The surface we are looking at is a patch of short helices and loops on a metallophosphoesterase family protein from Deinococcus, where oily side chains lie among charged ones. Covering it is a nanobody of 119 residues.

The target, possibly one domain of the full protein: MSSALRLAVLSDVHGNAFAAEAVIRDIQTHAPDLTVNLGDQVWGQADPLRALELQRSLGAVEVRGNNDELLTFSPAELPPYKQAVGAWLAEHIPLADREHLAALPLRAVLADGEVLASHGTPASPWDSLLLHLRL

The starting nanobody: QVQLQESGGGLVQAGGSLRLSCAASGITISDAIAAWYRQTPGKQRERIAIIFRDGSTNYVDSVKGRFTISRDDAKNTMYLQMNSLIPEDTAVYYCNLRRVAGGKIEKFWGRGTQVTVSS

Structures and binding changes here all come from computer prediction, with nothing measured at the bench. Numbering is sequential along each chain, rather than by an antibody scheme.

At the outset, the nanobody's CDR2 loop lies across target Leu70, Phe73, Leu78 and Pro79, with CDR1, CDR3 and framework Arg47 adding contacts around it. Every mutation is in the nanobody, and each variant is built on and compared with the baseline, our best design so far.

## Variant 1: positions 29 and 57

We begin with Ile29→Leu and Thr57→Leu, and predicted binding improves. Position 29, in CDR1, has no lasting contact with the target either way. Position 57, in CDR2, only grazes target Pro79 and Pro80 before and after, while neighbouring Asn58 loses a hydrogen bond to the backbone of target Leu78. The contacts don't explain the gain. Both leucines enter the baseline.

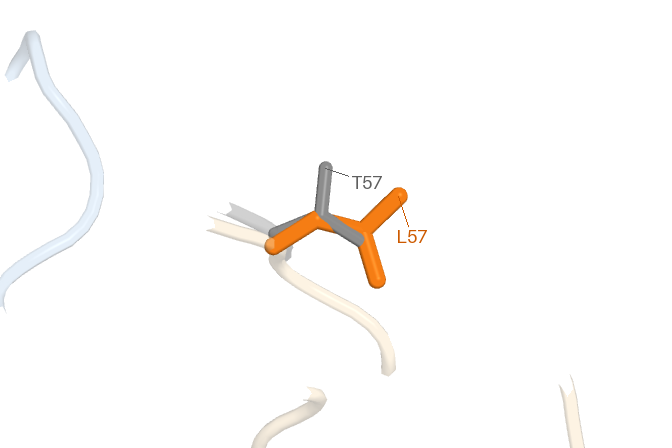
Thr57→Leu, with no target residue near enough to draw; close-ups show old side chains in gray, new ones in orange and target residues in blue. Each close-up shows one of several predicted models, with close polar atoms joined by dashes; a bond that most other predictions lack is treated as absent in the text.

## Variant 2: position 98

Swap in Arg98→Tyr and the nanobody ends up a much weaker binder in the prediction. This CDR3 arginine hydrogen-bonds to target Thr72 and rests against Phe73. The variant cannot be placed reliably, so we can't see what the tyrosine does here. We keep the baseline.

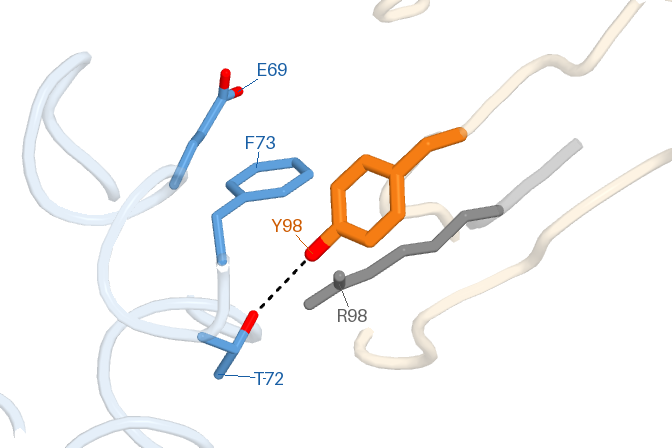
Arg98→Tyr beside target Glu69, Thr72 and Phe73.

## Variant 3: positions 50, 52 and 53

Adding Ile50→Ser, Phe52→Tyr and Arg53→Thr should make binding far weaker. In baseline CDR2, Ile50 and Phe52 both touch target Phe73, Phe52 also meets Leu70 and Pro79, and Arg53 forms a salt bridge with Glu69. No trustworthy complex emerges. Thinning the oily contact while removing a charge pair could explain that, though we can't apportion the blame.

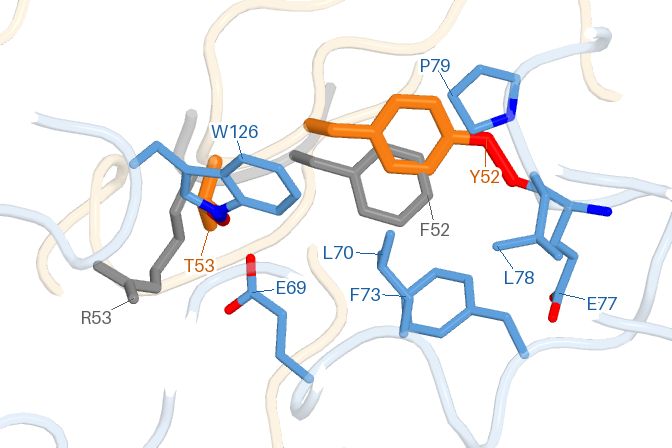
Phe52→Tyr and Arg53→Thr near target Glu69, Leu70, Phe73 and Pro79.

## Variant 4: positions 52, 54 and 98

Together, Phe52→Trp, Asp54→Thr and Arg98→Tyr make predicted binding much weaker. Tryptophan may be too bulky for the space among target Leu70, Phe73 and Pro79, and threonine removes a negative charge near target Lys82. But the placement is uncertain, and Tyr98 was already costly alone on this baseline, so neither idea is established.

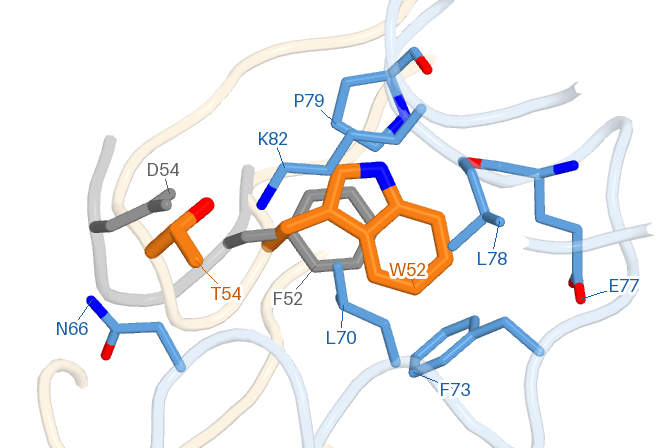
Phe52→Trp and Asp54→Thr laid onto the earlier design's pose, near target Asn66, Leu70, Phe73 and Lys82.

## Variant 5: position 56

With Ser56→Asp, we likely have a better binder than the baseline, as modelled. The CDR2 serine simply sits against target Pro79. Aspartate keeps that contact, reaches Tyr81 and hydrogen-bonds to it, and forms a salt bridge with Lys82. A carboxylate suits a spot offering both a hydrogen-bond donor and a positive charge, which probably explains the gain. Asp56 joins the baseline.

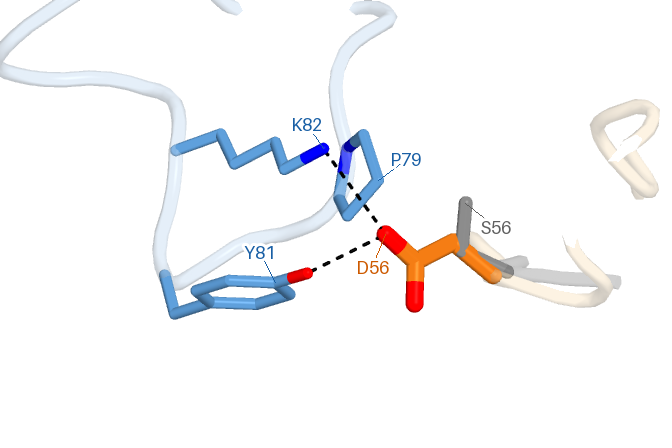
Ser56→Asp with target Pro79, Tyr81 and Lys82.

## Variant 6: positions 57 and 98

For the variant with Leu57→Phe and Arg98→Gly, predicted affinity declines. Phenylalanine skims target Pro79 and Pro80 just as leucine does. Glycine, having no side chain, gives up the arginine's contacts with target Thr72 and Phe73. That loss is the likelier cause, although the mutations come as a pair. Neither is kept.

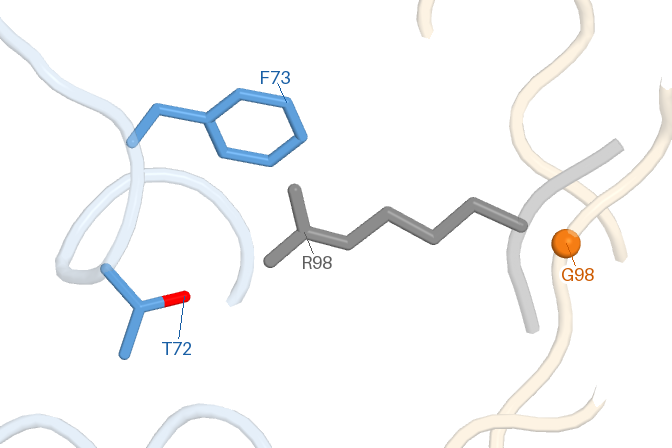
Arg98→Gly beside target Thr72 and Phe73.

## Variant 7: positions 53, 57 and 104

Next come Arg53→Ile, Leu57→Thr and Lys104→Arg, and computed binding deteriorates sharply, leaving no dependable pose. Leu57 is peripheral, and CDR3 Lys104 has no consistent target partner. Suspicion therefore falls on Arg53, which in this baseline hydrogen-bonds to target Asn66 and pairs with Glu69. An isoleucine side chain can do neither.

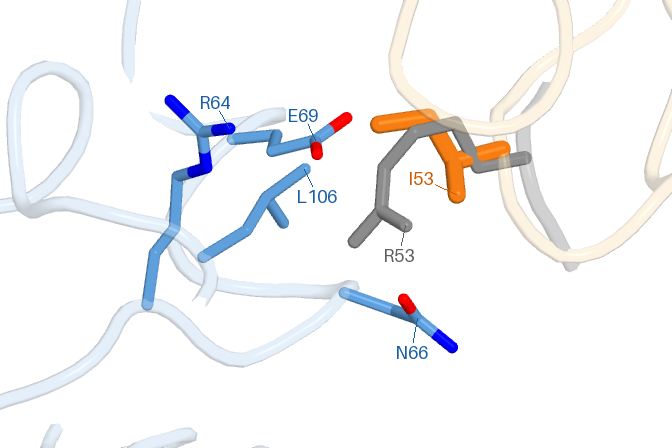
Arg53→Ile among target Arg64, Asn66, Glu69 and Leu106.

## Variant 8: position 52

Put in Phe52→Ile alone and we get a far weaker predicted binder, with no settled position on the target. Isoleucine is still hydrophobic, so oiliness is apparently not enough. The broad, flat ring probably spans target Leu70, Phe73 and Pro79 in a way that a shorter, branched side chain cannot.

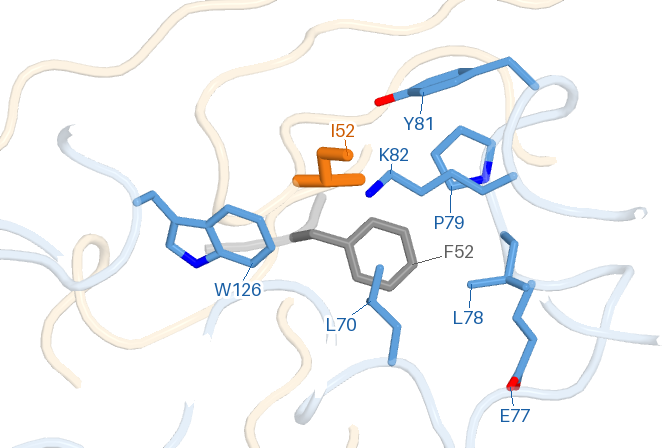
Phe52→Ile near target Leu70, Leu78 and Pro79.

## Variant 9: positions 33, 53 and 100

Introducing Ile33→Thr, Arg53→Ile and Val100→Arg is expected to weaken binding greatly. CDR1 Ile33 normally lies against target Glu69 and Phe73, and CDR3 Val100 against Arg64 and Ala103. We again remove the Arg53 salt bridge, and may also be pushing a positive charge toward target Arg64. With no credible complex to inspect, these remain possibilities.

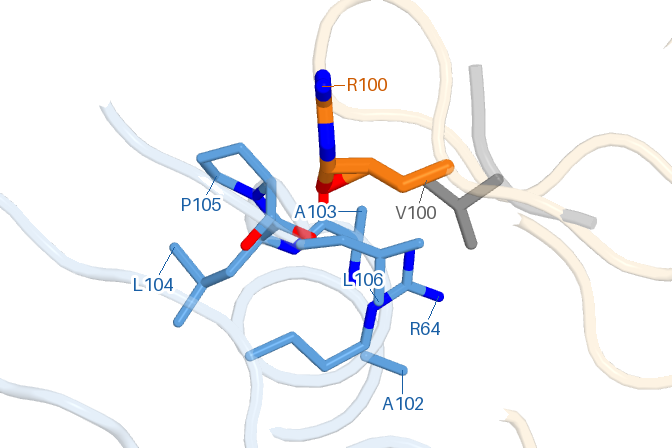
Val100→Arg near target Arg64, Ala103 and Leu106.

## Variant 10: positions 56, 58 and 100

Asp56→Asn, Asn58→Ser and Val100→Lys make modelled binding much weaker, and the docking becomes unreliable. Neutral asparagine cannot preserve the salt bridge to target Lys82. Serine may be too short to replace CDR2 Asn58, which here hydrogen-bonds to the target backbone at Ala76, Glu77 and Leu78. Lysine adds positive charge near target Arg64. Any of these could contribute.

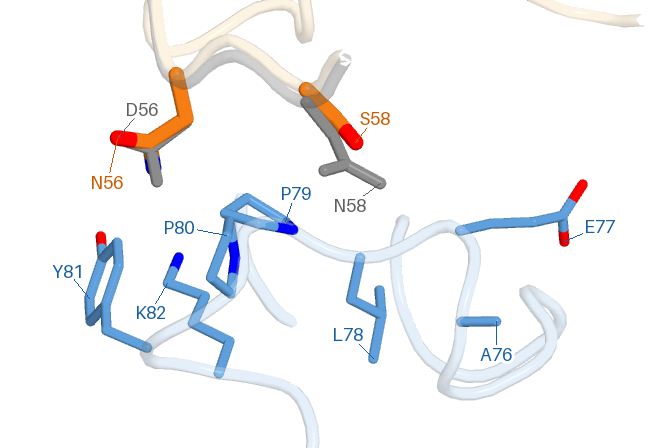
Asn58→Ser and Asp56→Asn laid onto the earlier design's pose, along target Ala76 to Lys82.

## Variant 11: positions 57, 98 and 105

Now take Leu57→Trp, Arg98→Tyr and Ile105→Lys: likely a better binder than the baseline, says the prediction. Trp57 still only brushes target Pro79 and Pro80. Tyr98 keeps the contact with target Phe73 but drops the hydrogen bond to Thr72, and CDR3 Lys105 loses isoleucine's faint touch on Thr72. Elsewhere, Val100 trades its packing against target Arg64 for a hydrogen bond from its own backbone, and Asn58 loses its bond to the backbone of target Glu77.

Notice that Tyr98 alone was very costly in variant 2. Its effect seems to depend on its companions, which now also include Asp56. The contacts don't single out a cause for the gain, and all three mutations go into the baseline.

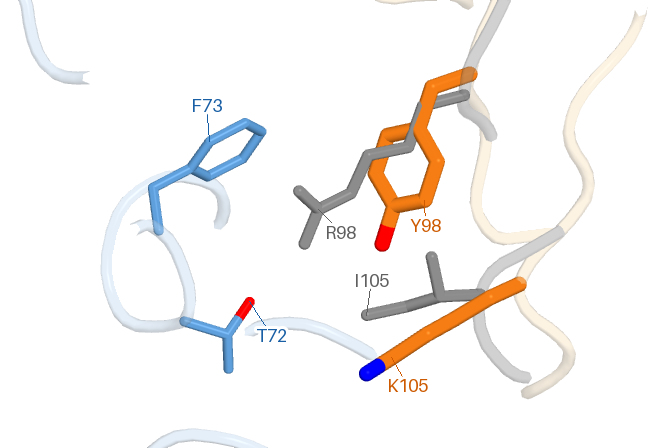
Arg98→Tyr and Ile105→Lys beside target Thr72 and Phe73.

## Variant 12: positions 33 and 56

With Ile33→Tyr and Asp56→Trp, computed affinity falls steeply, and no convincing arrangement is found. Tyrosine may crowd the place where Ile33 meets target Phe73. Tryptophan, meanwhile, replaces the carboxylate that engages target Tyr81 and Lys82 with a large, uncharged ring system. The baseline stands.

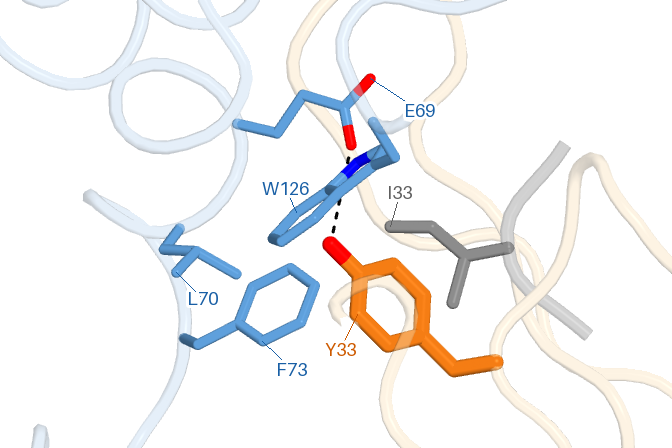
Ile33→Tyr near target Glu69, Leu70 and Phe73.

## Variant 13: position 54

Here is Asp54→Glu, and predicted binding stays about the same. Both CDR2 acids lie against target Asn66 and form a salt bridge with Lys82, so the extra length seems tolerated while the charge remains. Phe52 picks up a contact with target Leu78, to no clear benefit. We stay with aspartate.

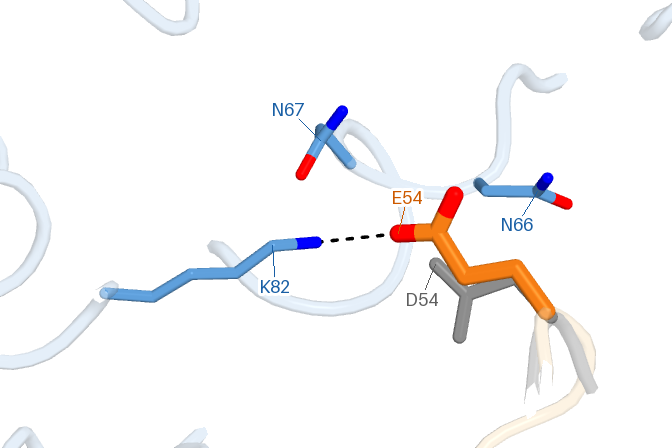
Asp54→Glu with target Asn66, Asn67 and Lys82.

## Variant 14: positions 56 and 58

Swap in Asp56→Tyr and Asn58→Trp and the modelled nanobody binds far more weakly, with its position left in doubt. We lose the acid facing target Lys82, along with the amide that bonds to the backbone of target Ala76 and Leu78. Large rings are probably poor substitutes for these compact polar groups.

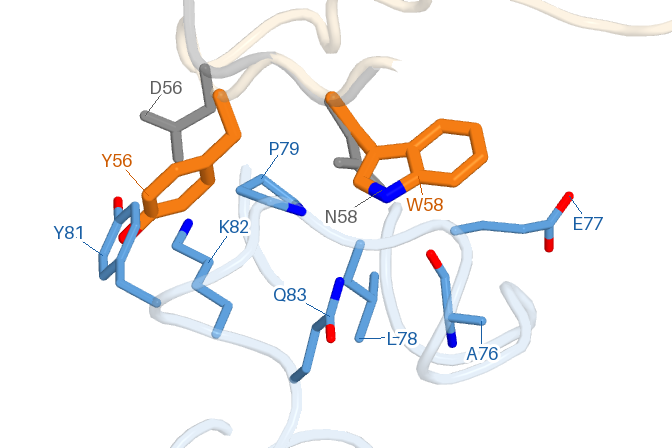
Asn58→Trp and Asp56→Tyr laid onto the earlier design's pose, near target Ala76, Leu78, Tyr81 and Lys82.

## Variant 15: positions 31, 54 and 58

Adding Asp31→Trp, Asp54→Glu and Asn58→Phe should weaken binding drastically. No reliable pose results. Glu54 was harmless alone, which points toward the other two. CDR1 Asp31 touches target Leu106 and forms a salt bridge with Arg107, a pairing tryptophan cannot make. Phenylalanine, in turn, cannot supply the hydrogen bonds of Asn58.

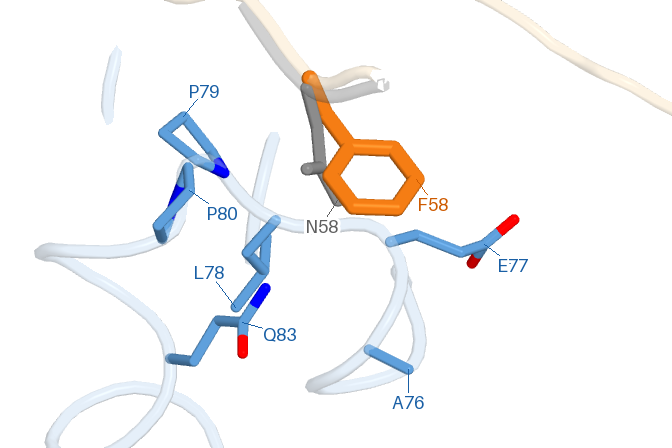
Asn58→Phe laid onto the earlier design's pose, beside target Ala76, Glu77, Leu78 and Pro80.

## Variant 16: position 53

Arg53→Gln by itself makes predicted binding much weaker, and the complex loses a well-defined geometry. You might expect relief, since the arginine sits near target Arg64, a like charge. But it also pairs with Glu69, hydrogen-bonds to Asn66 and leans on Leu106. Glutamine is polar yet shorter and neutral, so charge and reach appear to outweigh any repulsion, consistent with the threonine and isoleucine variants.

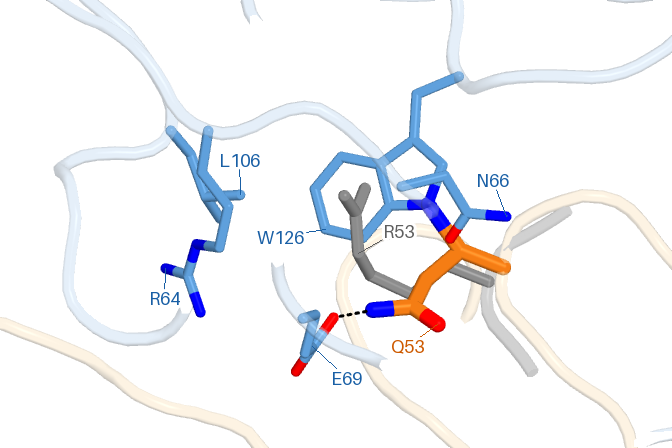
Arg53→Gln among target Arg64, Asn66, Glu69 and Leu106.

## Variant 17: positions 52 and 103

Phe52→Gln with Gly103→Lys gives what is likely a far poorer binder, one the prediction cannot place with confidence. Nanobody Gly103, in CDR3, only just reaches target Ala103. Phe52 is the stronger suspect, since a polar amide is an unpromising match for target Leu70, Phe73 and Pro79, but the lysine may contribute too.

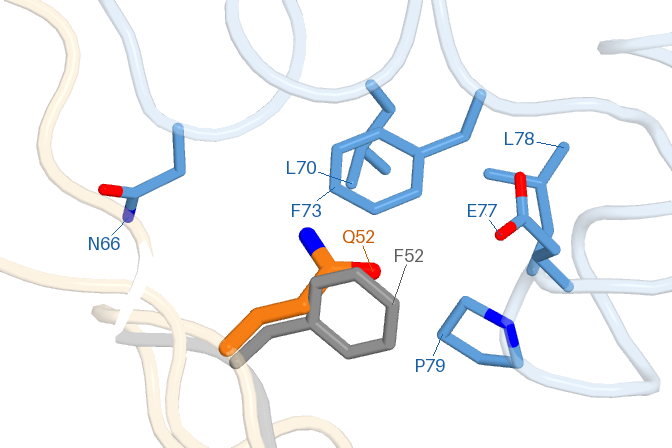
Phe52→Gln laid onto the earlier design's pose, near target Leu70, Phe73 and Pro79.

## Variant 18: position 103

For the Gly103→Leu variant, predicted affinity declines. Glycine's light contact with target Ala103 disappears, and leucine finds no lasting partner. So small a contact hardly explains the drop; perhaps CDR3 benefits from the backbone shapes that glycine allows. The baseline is unchanged.

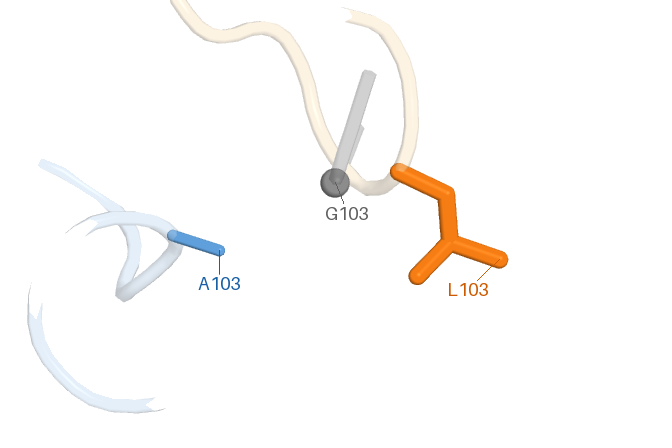
Gly103→Leu beside target Ala103.

## The resulting design

The best design overall is variant 11, carrying Ile29→Leu, Ser56→Asp, Thr57→Trp, Arg98→Tyr and Ile105→Lys relative to the start. It is predicted to bind far better than the starting nanobody, and its modelled interface is confident.

Its sequence: QVQLQESGGGLVQAGGSLRLSCAASGITLSDAIAAWYRQTPGKQRERIAIIFRDGDWNYVDSVKGRFTISRDDAKNTMYLQMNSLIPEDTAVYYCNLYRVAGGKKEKFWGRGTQVTVSS

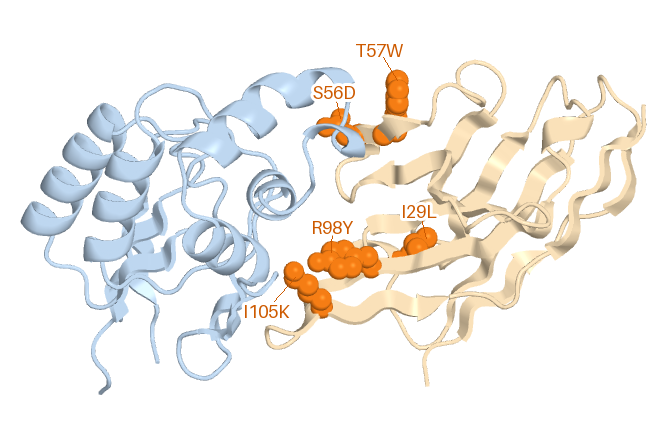
The whole final complex, with the target pale blue, the nanobody pale orange and side chains that differ from the start as orange spheres.

## What this target wants

The predictions favor an oily centre surrounded by matched polar groups, mostly supplied by CDR2. At the centre, nanobody Phe52 covers target Leu70, Phe73 and Pro79, while Ile33 and Tyr98 also meet Phe73. Beside it, they favor long, positive Arg53 for target Glu69 and Asn66. Both Phe52 and Arg53 suffer badly from the single substitutions tried.

Facing target Tyr81 and Lys82, they favor aspartate at 56, the only gain traced to one mutation, with either acid at 54. Asn58 appears suited to the target's exposed backbone, Val100 to the area around Arg64 and Ala103, and Asp31 and Arg47 to target Arg107 and Glu77, though none of these is tested alone.

The predictions argue against removing those charge pairs, replacing the ring at 52, or putting leucine at 103. Less directly, they discourage bulky aromatics at 31, 33, 56 and 58 and positive charge at 100. Position 57 accepts large side chains, while tyrosine at 98 is favored only in combination, so it needs judging afresh in each new design.